# An antibody Fv against a bacterial STAS domain-containing protein

Target, a bacterial STAS domain-containing protein: MENKNFTLNFKTSGTVTIVEFSGYLAAGVTERLVPEVESRLVQGCRNFLFDFRGVTMLESAAVAGILSTTEKIVDERQGYLAFCNLNDVSQRVLEMVGVFLYAGCFDTAEEAIAEMTD

Starting Fv, numbered sequentially along each chain: VH: EVQLVESGGGLVQPGGSLRLSCATSGFDFKYFWMSWVRQAPGKGLVWIGEVDPKNGKTNYTPSLKDQFTISRDNAKNTLYLQMNSLRAEDTAVYYCTRQKRFPGRGFAVALVYWGQGTLVTVSS VL: DIQMTQSPSSLSASVGDRVTITCRASQDISKYLNWYQQKPGKAPKLLIYYASSLYSGVPSRFSGSGSGTDFTFTISSLQPEDIATYYCQQTYSTPWTFGQGTKLEIK

The predicted pose of the binder on its target:
């Protein structure tokens, strides 16, 4: 069964660039996420929020893209990254691979935006 | 401007009770963890506890939890400390603090915003 | 509870000196350690968070290092306005705990 559809929606709240993830996150995520985030980094965006509210599944290939993007934002461009609305499985997977050594984690987008624009 | 203003301190007899308030402004109170910290005259800082902005869950320094209750009223942007069965060793300046989380640093948190403190003196 | 032990308890140094204060945790706290400055009669101010990250507006003569159980706070060239008591604090696990403080004086 090929049920690996996902979307990424980019929007802005103040100085925060929000990436809304939805659906089944699989290998194709990297090919969309990396160039779109790089474009915003080139434009000078430095505060990113990855909103997982709509995510139903997170495969290891998608995790690899998220790690690569974390490195670009935090290490290469000296930016900030946070996650919100993670379900328990997604949170444990991202924690296990060490994402939260570099990125923040909030319950909701509203909480994250309040802290990041403080 | 973030402002934290403690009130309710004063002289109280041993065994008495006192309720401290912390009025807040300049930020969206309902999204931020709050803490109480005390400092006895000439002594170090002691973290009393904290309260979760979302569900009001509290964490305390264990030796203090039977004596102190932290609560918040998000509608009034106010943090409270209820103090019971007070003793001389509870004499201190009591500070209201707001935590700040650092999104580019994992789960890093610090006590960045502090009130001026309110003095509680427990003496007969 | 995680115990935080600072050394020394007090320190006297001259303007321009390099000052070092250490903080030891009773267990591994990764990098979840903050440094605060408190001047007499005032609330503490955050200087360093996450062991080594300089808080906004803090002069660059202040620095921190360490991970695990052993942490160091350094003032590279002591200034007269640095007279204060300095505290470390862990935020690895509740209860958050402070070291006992280091009182810094100018000779």
């Amino acid at each position: 069964m090929e049920n690996k559809n996902f979307t990424l929606n980019f929007k802005t709240s103040g100085t925060v660039t929000i990436v809304e993830f939805s659906g089944y996150l699989a290998a194709g995520v990297t090919e969309r996420l990396v160039p779109e985030v790089e474009s915003r980094l080139v434009q000078g965006c430095r505060n990113f929020l990855f909103d997982f509210r709509g995510v139903t599944m997170l495969e290891s290939a998608a995790v690899a893209g998220i790690l690569s993007t974390t490195e670009k934002i935090v290490d290469e461009r000296q930016g900030y990254l946070a996650f919100c609305n993670l379900n328990d499985v997604s949170q444990r997977v991202l924690e296990m691979v060490g994402v939260f050594l570099y990125a923040g984690c909030f319950d909701t987008a509203e909480e994250a935006i309040a802290e990041m624009t403080d | 401007e973030v402002q934290l203003v403690e009130s309710g301190g004063g002289l109280v007899q041993p065994g008495g009770s006192l309720r401290l308030s912390c009025a807040t402004s300049g930020f969206d109170f309902k999204y931020f963890w709050m803490s109480w910290v005390r400092q006895a005259p000439g002594k170090g800082l002691v973290w009393i506890g904290e309260v979760d902005p979302k569900n009001g869950k509290t964490n305390y320094t264990p030796s203090l939890k039977d004596q102190f209750t932290i609560s918040r009223d998000n509608a009034k942007n106010t943090l409270y400390l209820q103090m019971n069965s007070l003793r001389a060793e509870d004499t201190a300046v009591y500070y209201c603090t707001r935590q700040k989380r650092f999104p580019g640093r994992g789960f890093a948190v610090a006590l960045v915003y502090w009130g001026q403190g309110t003095l509680v003196t427990v003496s007969s | 509870d995680i115990q935080m032990t600072q050394s020394p308890s007090s320190l006297s140094a001259s303007v321009g000196d390099r000052v070092t204060i250490t903080c030891r945790a009773s267990q591994d706290i990764s990098k979840y350690l903050n440094w605060y400055q408190q001047k007499p009669g005032k609330a503490p101010k955050l200087l360093i968070y996450y062991a080594s990250s300089l808080y906004s507006g803090v002069p660059s003569r202040f620095s921190g290092s360490g991970s695990g159980t052993d942490f160091t706070f350094t003032i590279s060239s002591l200034q007269p306005e640095d007279i204060a008591t300095y505290y470390c604090q862990q935020t690895y696990s509740t209860p958050w705990t402070f070291g006992q403080g280091t009182k810094l004086e100018i000779k």

All structures and binding outcomes here were predicted, and none was measured.

## CDR-H3 near the target's Tyr80

In round 1, the binder was altered by heavy G104R, which tightened its predicted grip. Glycine had only grazed the target's Tyr80 and Tyr102. Arginine lay against Tyr80 and Gln78 and hydrogen-bonded to the latter, so its length and polar tip probably put unused surface to work. Heavy Lys100 and Gly106 also gained hydrogen bonds to the target's backbone. This variant became the template, the design on which the next mutation was made.

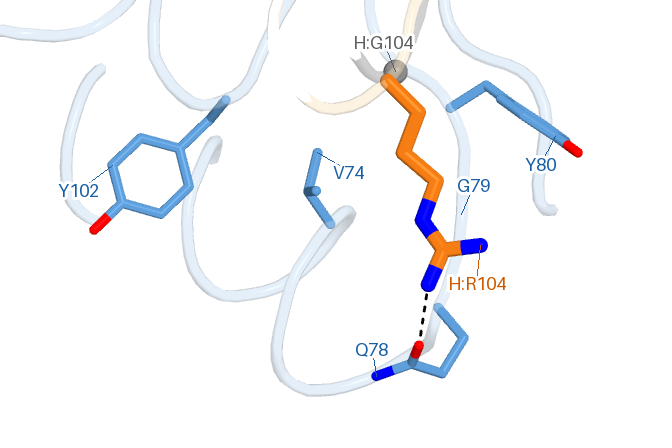
Heavy G104R near the target's Gln78 and Tyr80, with the old side chain gray, the new one orange and target residues blue. In every panel, a dashed line is a polar contact in that particular model; the description keeps to bonds found in a majority of the models.

## CDR-H1 and the acidic helix

When introduced in round 2, heavy Y31L greatly impaired predicted binding. Tyrosine had rested on the target's helical Glu110, Glu111 and Ala114, whereas the leucine variant could not be placed reliably. A purely hydrocarbon side chain may be a poor neighbor for two carboxylates.

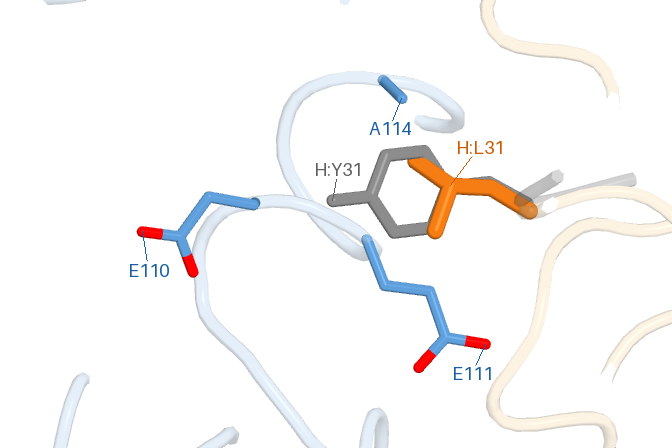
Heavy Y31L, laid onto the earlier pose, with the target's Glu110, Glu111 and Ala114.

Round 3 set heavy Y31W against the template, and the predicted advantage went heavily to the template. The binder docked differently, with tryptophan off the helix and just brushing the target's Asp118. The larger, mostly nonpolar ring apparently could not take over tyrosine's place.

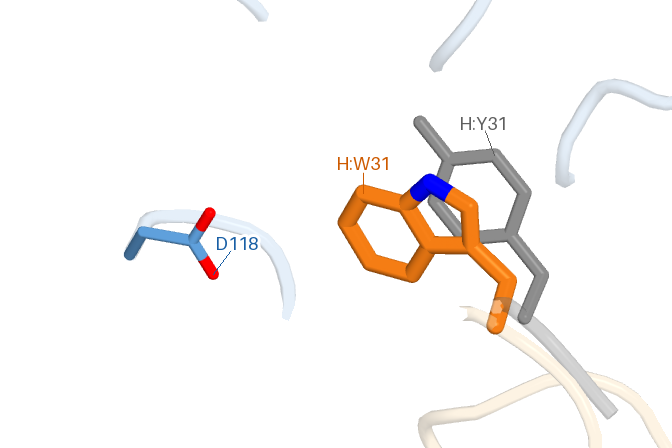
Heavy Y31W with the target's Asp118, the old binder laid onto the new pose.

## CDR-H3 along the target's strands and their surroundings

Round 4 brought in heavy P103K, and the modelled grip loosened sharply. Proline had nestled against the target's Tyr80, Ala82 and Met116, with a backbone hydrogen bond to Leu81. Lysine gave no dependable pose. Proline probably both stiffened the loop and suited this nonpolar patch, which a flexible, charged residue would not.

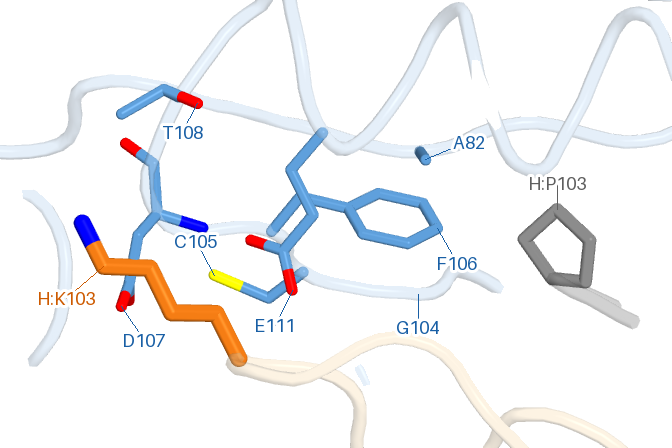
Heavy P103K, laid onto the earlier pose, near the target's Ala82 and Phe106.

Heavy K100N, in round 5, severely weakened computed binding. Lysine had formed a salt bridge with the target's Asp118 and a hydrogen bond to the backbone of Glu115. Asparagine made neither, and only skimmed the target's Leu101 in a changed pose. It likely lacked both the reach and the charge for this acidic site.

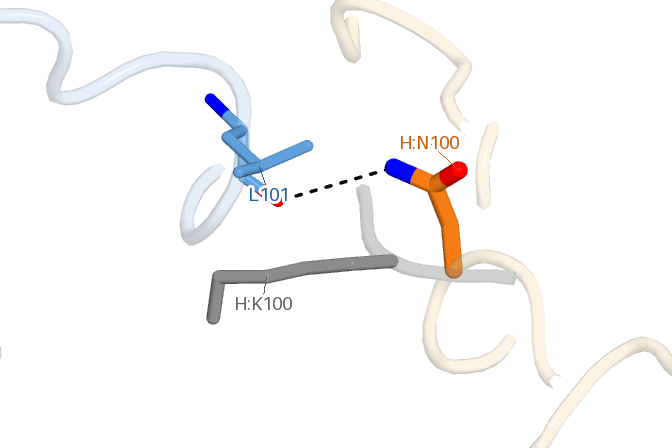
Heavy K100N with the target's Leu101, the old binder laid onto the new pose.

Between heavy F107W and the template, in round 6, the prediction strongly favored the template. Phenylalanine had lain across the target's strand at Gly104, Cys105 and Phe106. With tryptophan, no convincing complex emerged, suggesting too little room for a double ring.

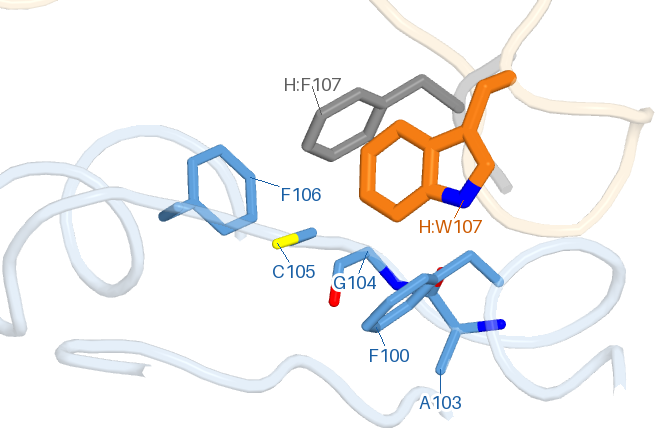
Heavy F107W beside the target's Gly104, Cys105 and Phe106.

Round 7 changed the same position by heavy F107A, leaving the predicted hold far looser. Alanine kept no consistent contact with that strand. Heavy Pro103 also left the target's Met116, and the hydrogen bonds gained by heavy Lys100 and Gly106 disappeared. A methyl group was presumably too small to seat the loop.

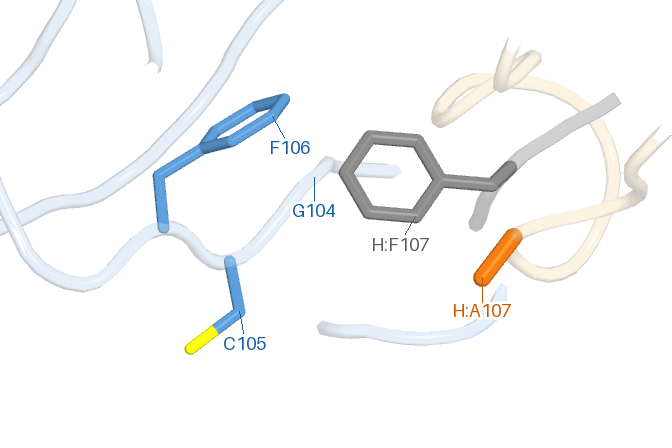
Heavy F107A with the target's strand from Gly104 to Phe106.

Introduced in round 8, heavy R105Y improved predicted binding. Arginine had made a salt bridge with the target's Asp75 and a backbone hydrogen bond with Tyr102. Tyrosine kept the backbone bond, hydrogen-bonded to Asp75 and added packing against Val74 and Tyr102. That packing seemingly outweighed the loss of the charge pair and of the backbone bond between heavy Gly106 and the target's Phe100. The template now carried heavy G104R+R105Y.

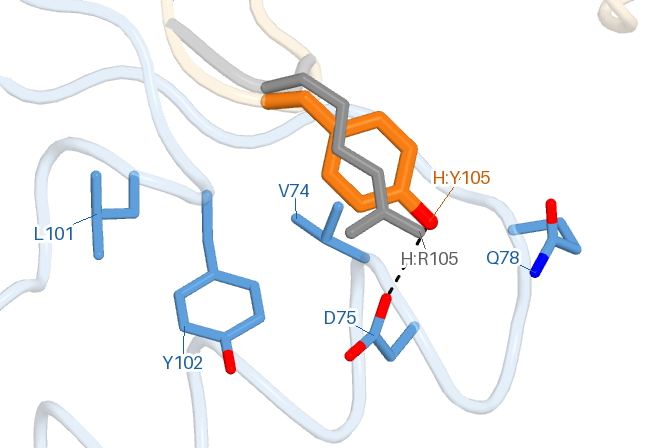
Heavy R105Y among the target's Val74, Asp75 and Tyr102.

In round 9, heavy F107G fell far behind this template in predicted binding. Glycine had no lasting contact where the ring had covered the target's Gly104 to Phe106. Three other interactions vanished: the salt bridge from heavy Lys54 to target Glu111, the packing of heavy Phe102 on target Tyr80, and the backbone bond from heavy Pro103 to target Leu81. As with alanine, missing bulk probably unsettled the loop.

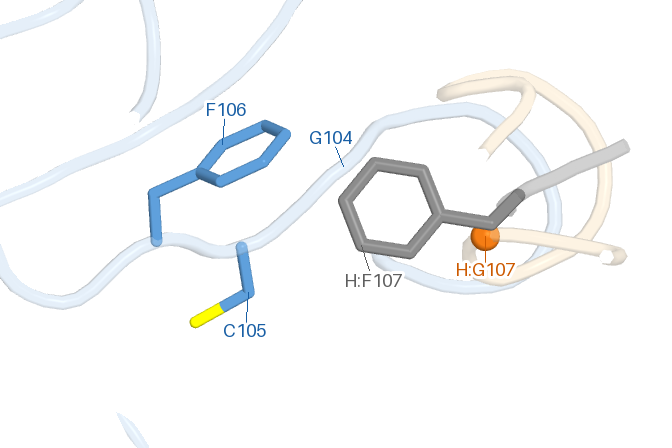
Heavy F107G next to the target's Gly104, Cys105 and Phe106.

The binder received heavy G106L in round 10, and its computed grip slackened greatly. Glycine had lightly touched the target from Phe100 through Gly104. Leucine packed against Leu101, but the same three interactions were lost as in round 9. Glycine may have allowed a close approach or a backbone bend that leucine could not.

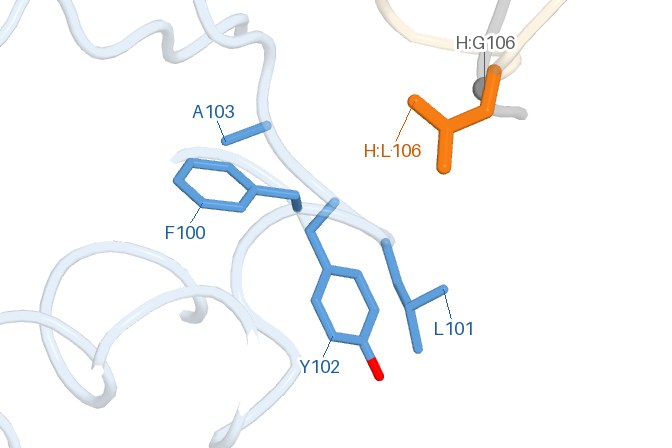
Heavy G106L near the target's Phe100 to Ala103, the old binder laid onto the new pose.

Heavy Y105L, introduced in round 11, badly impaired modelled binding. Tyrosine's contacts with the target's Val74, Asp75 and Tyr102 gave way to a faint touch on Leu101, and heavy Arg101, Phe102 and Pro103 lost contacts too. Arginine and tyrosine could both reach Asp75 with a hydrogen-bond donor, which might explain why the shorter, nonpolar leucine fared worse.

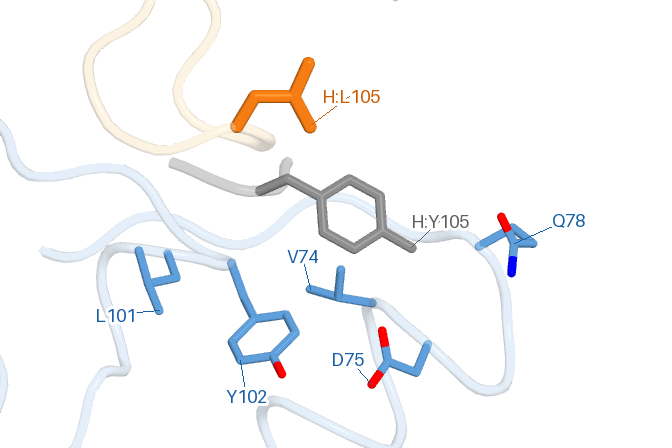
Heavy Y105L with the target's Val74, Asp75, Leu101 and Tyr102.

## The light-chain framework

Round 12 compared light Y49F with the template, which held a wide predicted advantage. This framework tyrosine had hydrogen-bonded to the target's Tyr80, and the phenylalanine variant had no trustworthy pose. Since only the hydroxyl was removed, that bond probably mattered, although it was absent from the main contacts of the starting model.

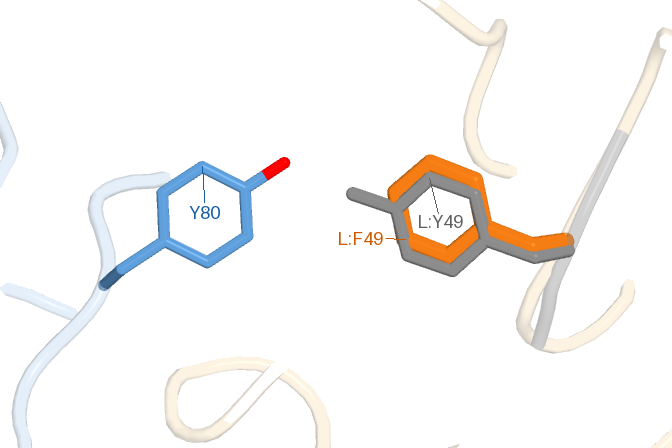
Light Y49F, laid onto the earlier pose, with the target's Tyr80.

## The heavy-chain loops across strand and helix

Round 13 altered the binder by heavy F107L, and the predicted grip stayed about as it was. Leucine packed on the target's Cys105 alone, where phenylalanine had also covered Gly104 and Phe106. Among other shifts, heavy Lys100 gained a salt bridge to target Glu115, while heavy Arg101 lost its bridges to Glu111 and Glu115. Leucine apparently supplied enough nonpolar bulk without tryptophan's excess. The template kept phenylalanine.

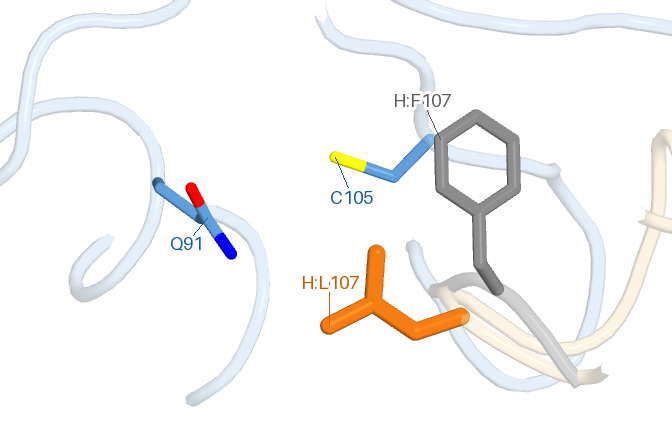
Heavy F107L with the target's Gln91 and Cys105, the old binder laid onto the new pose.

When introduced in round 14, heavy Y31K strengthened predicted binding and was kept. Lysine retained tyrosine's packing on the target's Glu110 and Ala114, but not on Glu111, which gained a hydrogen bond from heavy Trp33. Heavy Phe32 came to rest on target Asp118. Against these gains, heavy Arg101 lost two salt bridges, heavy Phe102 left target Tyr80, and heavy Asp52 approached the like-charged target Asp107. The contacts alone did not explain the net gain. Lysine formed no salt bridge, but its charge plausibly suited the acidic helix better than leucine or tryptophan had.

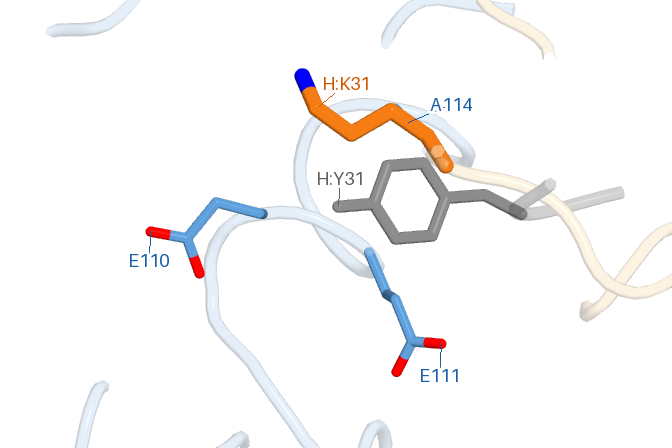
Heavy Y31K beside the target's Glu110, Glu111 and Ala114.

## The interface as a whole

The best design carried heavy Y31K+G104R+R105Y. It had a confidently modelled interface and was predicted to bind far better than the starting Fv.

Its sequence was: VH: EVQLVESGGGLVQPGGSLRLSCATSGFDFKKFWMSWVRQAPGKGLVWIGEVDPKNGKTNYTPSLKDQFTISRDNAKNTLYLQMNSLRAEDTAVYYCTRQKRFPRYGFAVALVYWGQGTLVTVSS VL: DIQMTQSPSSLSASVGDRVTITCRASQDISKYLNWYQQKPGKAPKLLIYYASSLYSGVPSRFSGSGSGTDFTFTISSLQPEDIATYYCQQTYSTPWTFGQGTKLEIK

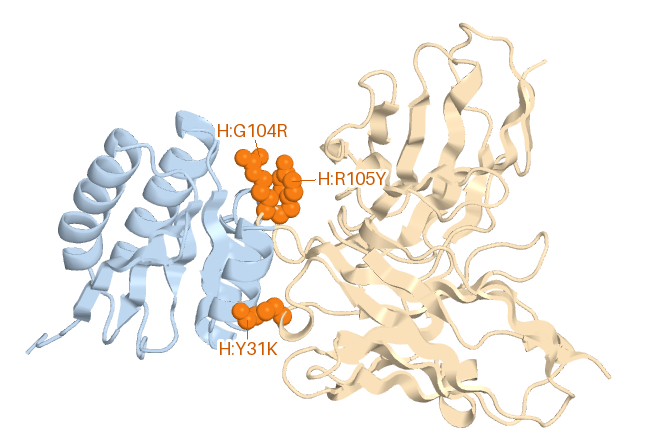
The whole final complex, with the target pale blue, the binder pale orange and side chains that differ from the start as orange spheres.

On the target's acidic face, from Asp107 to Asp118, the predictions favored long, positive side chains. Lysine did best among the residues tried at heavy 31 and 100. Heavy Lys54 and Arg98 also made salt bridges there, though neither was varied.

Along the target's strands, the predictions favored a closely fitted CDR-H3: proline at heavy 103, glycine at 106, and phenylalanine or leucine at 107. In the final model, heavy Gly106 made backbone hydrogen bonds with the target's Phe100, Ala103 and Cys105, while heavy Phe107 packed on Gln91 and Cys105.

Around the target's Tyr80 and Asp75, they favored side chains that combine reach with a polar tip: arginine at heavy 104 and tyrosine at heavy 105 and light 49. Their exact partners were less certain. In the final model, heavy Arg104 still packed on target Tyr80 but bonded to the backbone of Gly79, and heavy Tyr105 showed only a backbone bond to target Ala103.

The changes to avoid, by these predictions, were leucine or tryptophan at heavy 31, a short neutral residue at 100, lysine at 103, added bulk at 106, very small or oversized residues at 107, and loss of the polar tip at heavy 105 or light 49.